# Designing a minibinder for an Aeromonas DUF2513 domain-containing protein

Target sequence: MRKDIDFIKRYLNVFIESDAPYVSMHELIDSGFPIEDETVFFHFLLLVEEGYISSVNLERGDLEKLGVHFISARRPVDWTNTPIRITNDGMEFLESINNDDVFEKLKSIGTQPLSVIKEVGIELIKSYAKKKFGLE

Starting binder sequence: GAREALERAEQLLEDFEEDRARFRELMRAVERLDRAARRAGSGESEEKRRLRQRILEKLYEIDYEFYEVKRAIVDIIELLEELVELEQ

In silico complex, binder last:
Amino acid sequence: MRKDIDFIKRYLNVFIESDAPYVSMHELIDSGFPIEDETVFFHFLLLVEEGYISSVNLERGDLEKLGVHFISARRPVDWTNTPIRITNDGMEFLESINNDDVFEKLKSIGTQPLSVIKEVGIELIKSYAKKKFGLE
Amino acid sequence: GAREALERAEQLLEDFEEDRARFRELMRAVERLDRAARRAGSGESEEKRRLRQRILEKLYEIDYEFYEVKRAIVDIIELLEELVELEQ
Repeated sequence: MRKDIDFIKRYLNVFIESDAPYVSMHELIDSGFPIEDETVFFHFLLLVEEGYISSVNLERGDLEKLGVHFISARRPVDWTNTPIRITNDGMEFLESINNDDVFEKLKSIGTQPLSVIKEVGIELIKSYAKKKFGLE
Repeated sequence: GAREALERAEQLLEDFEEDRARFRELMRAVERLDRAARRAGSGESEEKRRLRQRILEKLYEIDYEFYEVKRAIVDIIELLEELVELEQ
């Protein structure tokens, strides 16, 4: 399954727009991101692997600690309503892709690791800032 | 026999999931209350805020217990499925 950075942007924005310093699985479901959906699960796994989301106890890299549970190969993944937070690394990633011009260019490298996309996004933002100040 | 026990276990899981869904509705309602209080801003006493957080923490603990019970029921169902196959 291919990464969709527009999906990741929409997903992480749920955390930014929350009235609490975390979101719950219920809030993700209400925003259109049920963990039982394969696309949601795929991207959730990537975000956990990169450490862009964690538990409120700062636990990273563990699906069980974030309320995602495998009970049986024949049944959908189960979930508990564990509070999940966006990390500093996740906020930096979101900032690196949040410029519309930069975002469109980053789609062309969407198969790269998220860390690479983040680095390129930062450099593109710097480049666009120089052009705007120099040409305007 | 084993097949009847399997059918009863499957019905138990279904009934359990209905109870879990009702609990999740309660948990969701309390979460919405919390978010509404946060949006309303600074008019709330710290005592009320702390009590609301304690309630949410207990609901999250109960939610995890529901998951653990479901896991156990599924484990029994899978064992009963093996027993049914061995009796054929």

Every structure and binding outcome described here is a computational prediction, not a measurement.

## 1. What do R38K, Y60F, Y67R and I77F do to the starting binder?

The predicted effect is negative. On binder helix 1, K38 gives up the arginine's contact with target D19 and A20. On helix 2, F60 leaves target P83, and R67 hydrogen-bonds to target H69 but loses I71. F77 settles against target R75, apparently too little compensation. The starting design remains the incumbent.

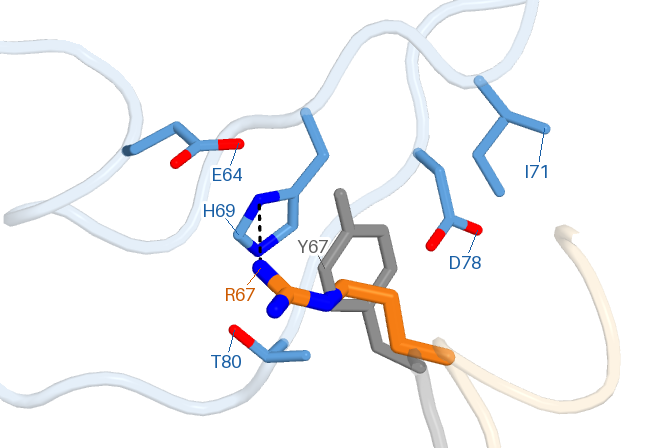
Y67R near target H69, I71 and T80, with the old side chain gray, the new one orange and target residues blue. Each close-up shows one of several predicted models, with close polar atoms joined by dashes; only those that persist from model to model count as bonds in the text.

## 2. How does a mutant with R24K, R32W, D63E and Y67N fare?

It comes out far behind in the prediction and is dropped. In the incumbent, R24 and D63 hydrogen-bond to the target backbone at W79 and N81, while Y67 lies against target H69, I71 and T80. The mutant cannot be placed reliably on the target, so its contacts offer no explanation.

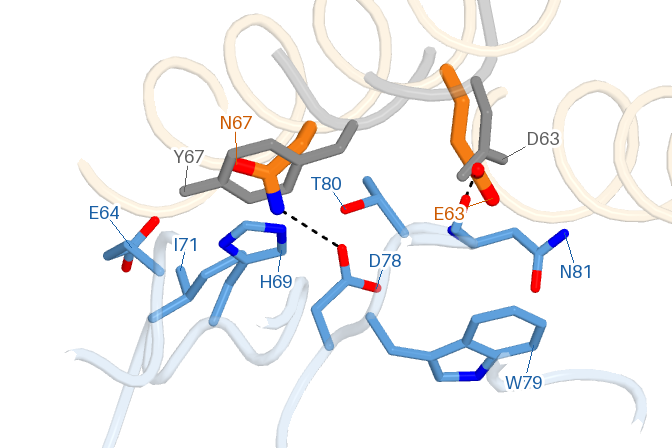
Y67N and D63E with target H69, I71, T80 and N81.

## 3. Do L13M and I77L make a difference?

Predicted binding is essentially unchanged. Both binder positions only graze target R75, before and after, so these hydrophobic exchanges probably have little to act on. The incumbent stays.

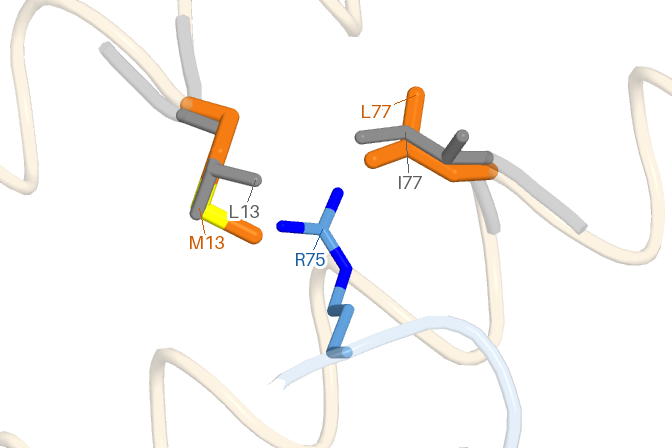
I77L and L13M beside target R75.

## 4. What follows from L13A, R28Q, R38Q and Y64V?

The set is predicted to diminish binding and is not kept. Binder Q28 still touches the target helix at H26, but its salt bridge to D30 becomes a neutral hydrogen bond. Q38 largely withdraws from target D19 and A20, V64 loses target H69, and A13 leaves the interface. Lost charge and lost reach may both matter.

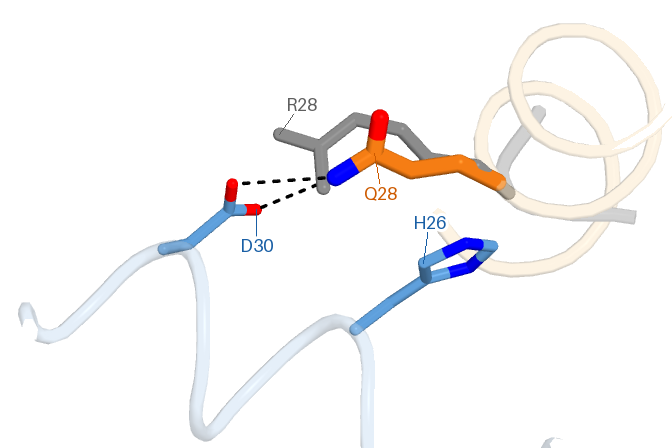
R28Q facing target H26 and D30.

## 5. What happens with M27E and E31D?

The pair is predicted to boost binding, and this mutant becomes the incumbent. On helix 1, methionine 27 simply rested against target N81. Glutamate keeps that contact and also hydrogen-bonds to target H26, which a carboxylate is well suited to do. Binder D31 retains the hydrogen bonds to target S24 and N81 and now touches H26. The replacements arrive together, so neither earns sole credit.

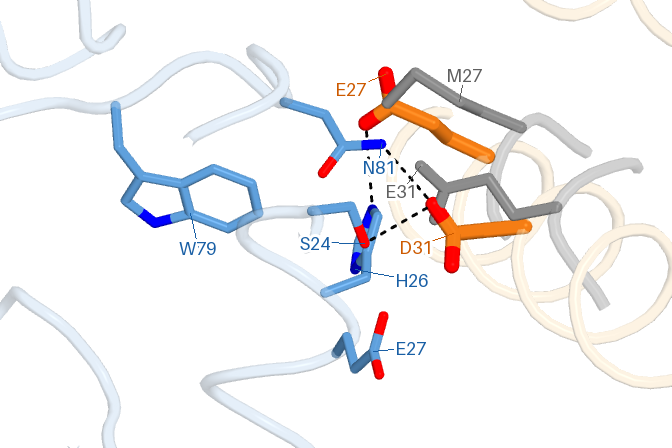
E31D and M27E among target S24, H26 and N81.

## 6. How do R24A, D31S, R38L and Y60K affect the incumbent?

The predicted effect is strongly negative, and none is retained. Alanine cannot reproduce binder R24's salt bridge to target D78 or its hydrogen bond to the W79 backbone. S31 loses target S24 and N81, and neither L38 nor K60 holds a lasting contact. Several polar anchors disappear at once, plausibly explaining the size of the loss.

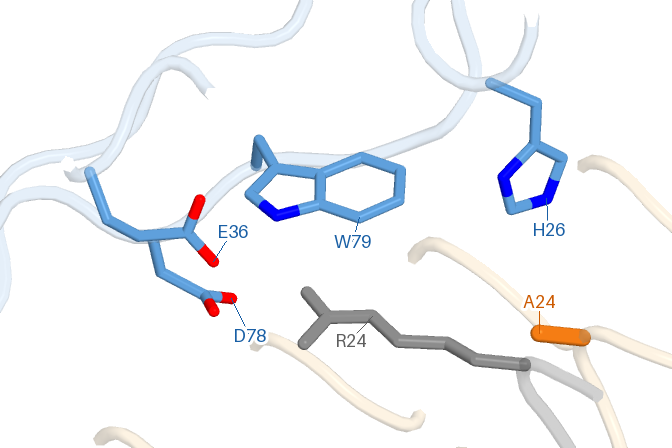
R24A with target H26, D78 and W79.

## 7. What comes of E25A, L26F, E27Q and D31E?

The mutant comes out level in the prediction, leaving the incumbent in place. Binder positions 25 and 26 stay off the interface. Q27 hydrogen-bonds to target H26 and N81, and E31 keeps the bonds to target S24 and N81. This suggests that position 27 needs suitable hydrogen bonding more than a negative charge.

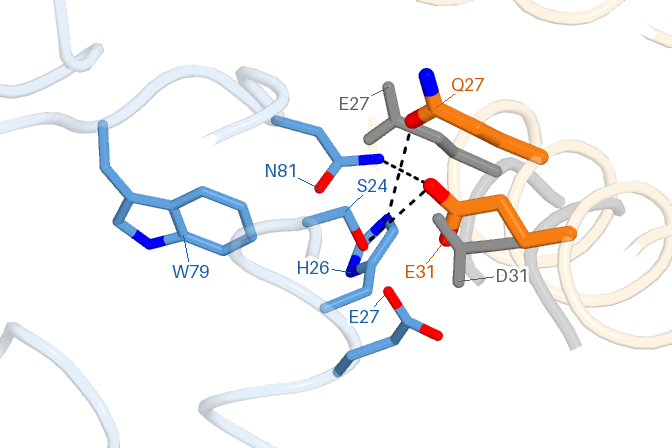
D31E and E27Q near target S24, H26 and N81.

## 8. What is the result of D31E, L51R, D75H and E78D?

The combination is computed to be favorable, and all four replacements pass into the new incumbent. On helix 2, binder D78 trades a hydrogen bond to target S72 for a salt bridge with target R74. The restored E31 still bonds to target S24 and N81, despite sitting near the like charge of target E27, and binder E27 gains a hydrogen bond to N81. R51 and H75 make no lasting target contact. The new charge pair is a plausible contributor, but it is not tested alone.

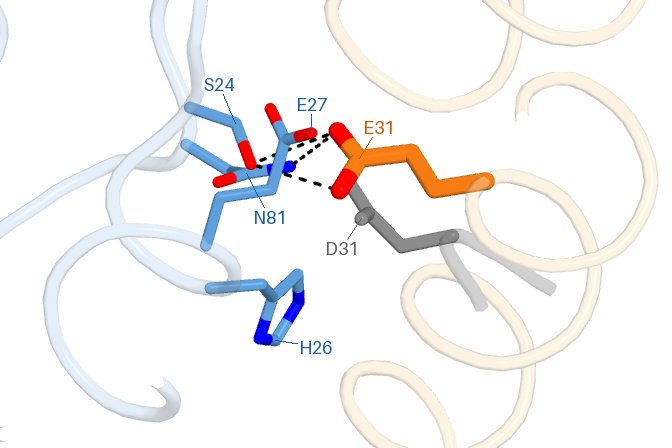
D31E with target S24, H26, E27 and N81.

## 9. Where do R20Q, E27M, R71K and V74N leave the design?

They leave it far behind in the prediction, so the incumbent stands. Binder Q20 loses the arginine's salt bridge to target D78 and its bond to the W79 backbone. M27 cannot hydrogen-bond as glutamate did to target H26 and N81, and K71 only skims target I71. Binder N74 gains a hydrogen bond to target R74 but leaves R75, which seems a poor return for these losses.

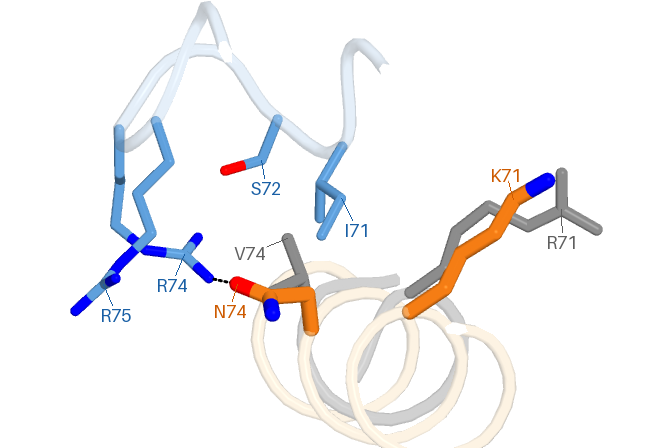
V74N and R71K beside target I71, S72, R74 and R75.

## 10. What changes with R28H and R39H?

The predicted effect is neutral, and the incumbent keeps its arginines. On binder helix 1, H28 still touches target H26 and hydrogen-bonds to D30, while H39 hydrogen-bonds to target D19. Both bonds replace salt bridges, suggesting that these aspartates can accept a polar partner without a full positive charge.

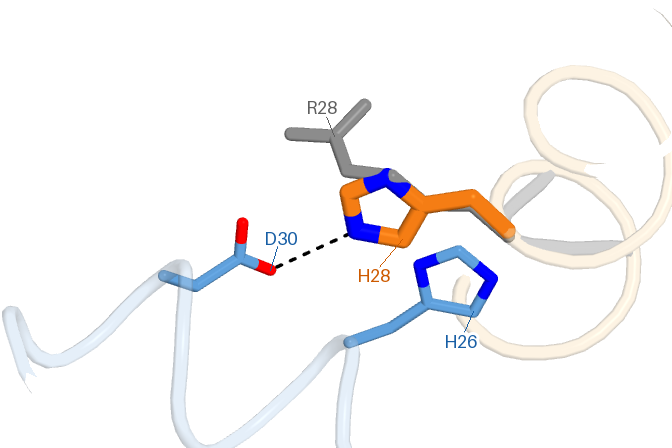
R28H next to target H26 and D30.

## 11. How does the design respond to E31D, D63N, Y67S and R71E?

These replacements are predicted to diminish binding sharply and are discarded. Binder N63 loses the bond to the target's N81 backbone. S67 hydrogen-bonds to target D78 but abandons the surface the tyrosine ring covered at H69, I71 and T80. E71 still touches target I71. Because D31 keeps its hydrogen bonds and appeared in an earlier incumbent, helix 2 is the likelier source of the loss.

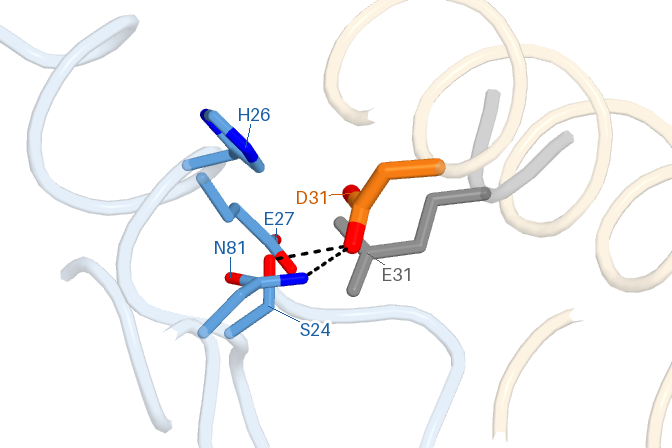
E31D among target S24, H26, E27 and N81.

## 12. What do R24L, E27Y, D78G and E81M bring?

They are computed to be highly unfavorable and go no further. Binder L24 touches target H26 but loses W79 and the arginine's hydrogen bonds. Y27 bonds to the target's N81 backbone while letting go of H26. On helix 2, G78 and M81 remove the acidic groups that paired with target R74. Both binder helices thus give up polar links.

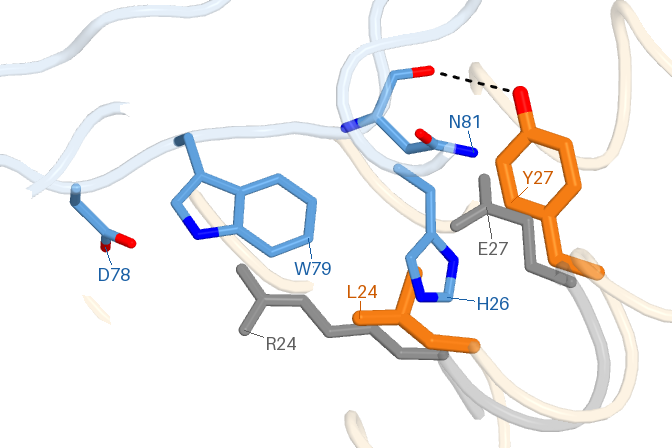
R24L and E27Y with target H26, D78, W79 and N81.

## 13. What is the effect of L13V, R24G, E27D and Y60W?

The predicted effect is negative, and the incumbent is retained. With no side chain, binder G24 loses target W79. D27 keeps the hydrogen bonds to target H26 and N81 but fits less closely against N81. W60 still covers target Y22 and P83, yet loses the tyrosine's hydrogen bond to Y22. V13 remains peripheral, like the leucine.

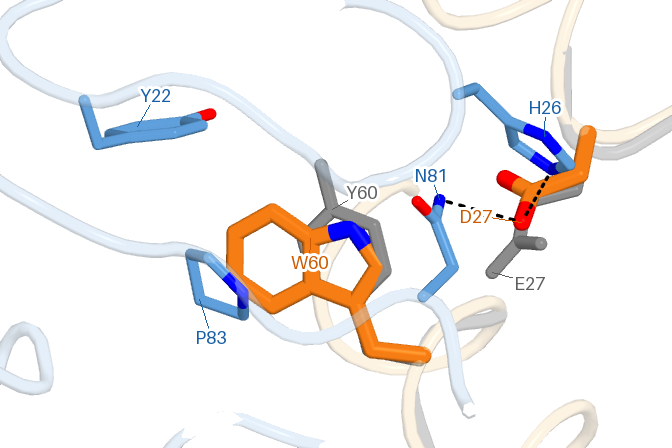
Y60W and E27D near target Y22, H26, N81 and P83.

## 14. What happens when helix 2 takes D63S, Y64Q, Y67V and R71S?

The mutant comes out behind in the prediction and is set aside. Binder S63 no longer reaches the target's N81 backbone, and Q64 only brushes target T80 and H69. V67 keeps target H69 and T80 but loses I71, from which S71 also retreats. Smaller side chains appear to cover this target loop less well.

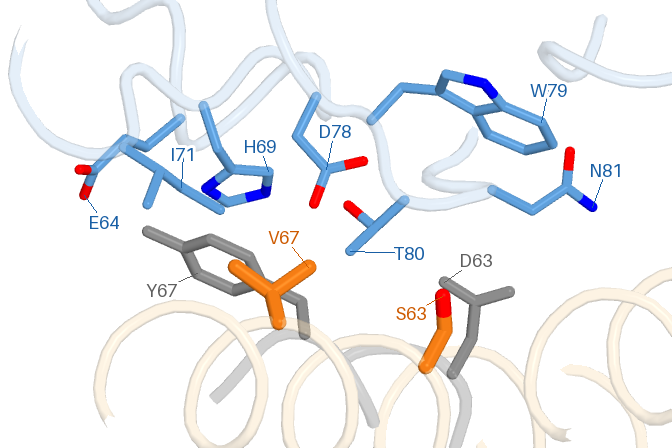
Y67V and D63S with target H69, I71, T80 and N81.

## 15. How do R35H and R39M turn out?

The pair is computed to be unfavorable, so both arginines stay. Binder R35 lay against target A20 and Y22 and formed a salt bridge with target E27, whereas H35 just hydrogen-bonds to target D19. M39 touches D19 but cannot pair with its charge. This acidic patch seems to favor arginine's reach at 35 and a polar group at 39.

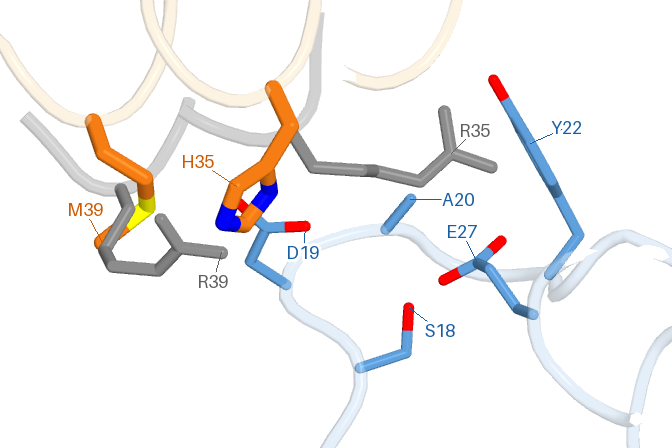
R35H and R39M facing target D19, A20, Y22 and E27.

## 16. What follows from R28Y, R38V, K70M and R71L?

Together they are predicted to diminish binding and are not adopted. Binder Y28 hydrogen-bonds to target D30 in place of a salt bridge, and V38 pulls back from target D19 and A20. M70 preserves contact with target I71 and D78 but loses the charge pairing, while L71 stays against I71. Since a hydrogen bond sufficed with histidine at 28, positions 38 and 70 are likelier suspects.

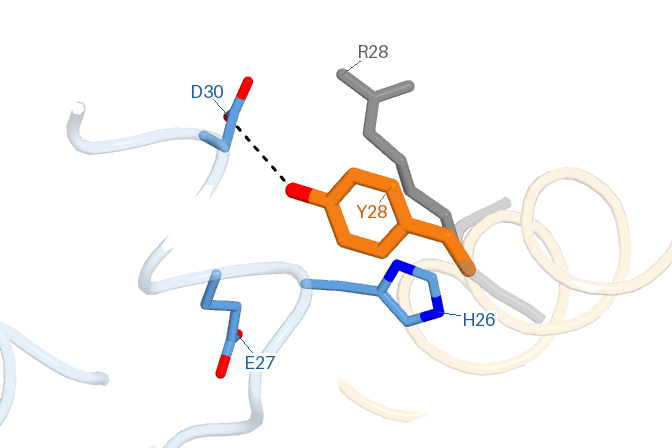
R28Y beside target H26, E27 and D30.

## 17. How does a mutant carrying R24P, R35I, Q53M and V74A compare?

It falls far behind in the prediction, and the incumbent holds. Proline removes binder R24's hydrogen bonds and may distort helix 1; nearby R20 also loses its bonds to target D78 and W79. I35 forfeits the salt bridge to target E27, M53 the hydrogen bond to target Y22, and A74 the contact with target I71.

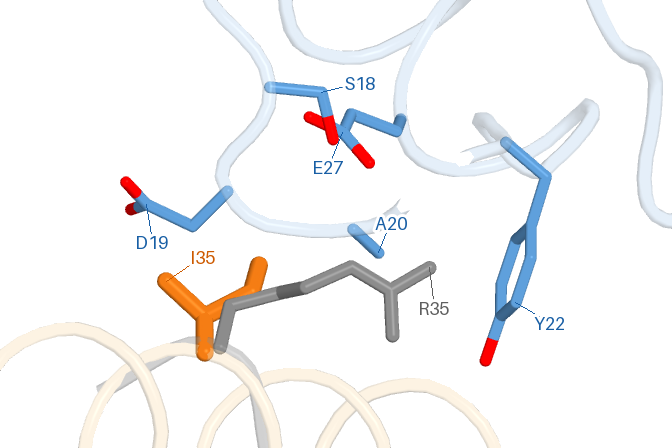
R35I with target D19, A20, Y22 and E27.

## 18. What do R8M and E27F do?

Their predicted effect is negative, and neither is kept. Binder position 8 stays clear of the target either way. F27 still lies against target H26 and N81 but cannot make glutamate's hydrogen bonds. This suggests that filling the space is not enough, though R8M could contribute indirectly.

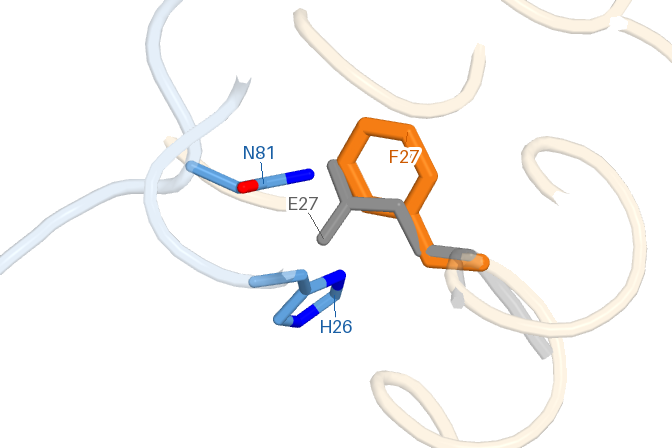
E27F against target H26 and N81.

## What does this target want from a binder?

The best design is mutant 8, which differs from the start by M27E, L51R, D75H and E78D. It comes out far ahead of the start in the prediction, with a confidently modelled interface.

Final binder sequence: GAREALERAEQLLEDFEEDRARFRELERAVERLDRAARRAGSGESEEKRRRRQRILEKLYEIDYEFYEVKRAIVHIIDLLEELVELEQ

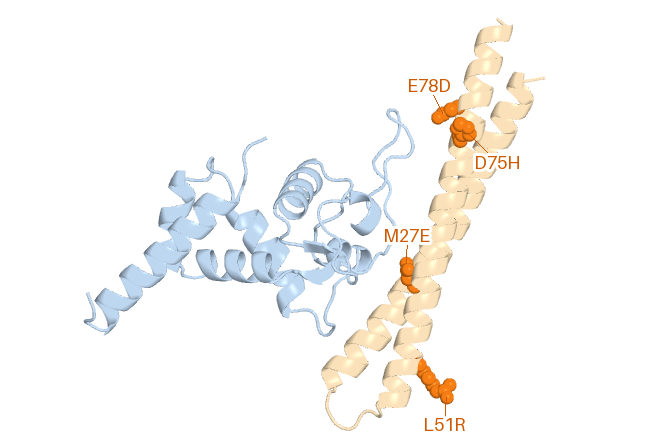
The final complex, with the target pale blue, the binder pale orange and side chains that differ from the start as orange spheres.

On binder helix 1, the predictions favor arginines at 20 and 24 for the target's D78–W79 loop, and at 35 and 38 for its D19–Y22 loop and neighboring E27. Position 27 suits glutamate or glutamine, which hydrogen-bond to target H26 and N81. Position 31 takes either acidic residue to engage target S24 and N81. At 28 and 39, arginine or histidine serves target D30 and D19.

On helix 2, they favor tyrosines at 60, 64 and 67 to cover the target loops around Y22, P83, T80, H69 and I71. Binder D63 bonds to the target's N81 backbone, and K70 pairs with target D78. Binder R71 and V74 rest against target I71, while acids at binder 78 and 81 meet target R74.

The predictions argue against replacing binder R24, putting hydrophobic or aromatic residues at 27, shrinking the side chains at 63 and 67, and removing several charge pairs together. Because every mutant combines replacements, each single-position preference remains an inference.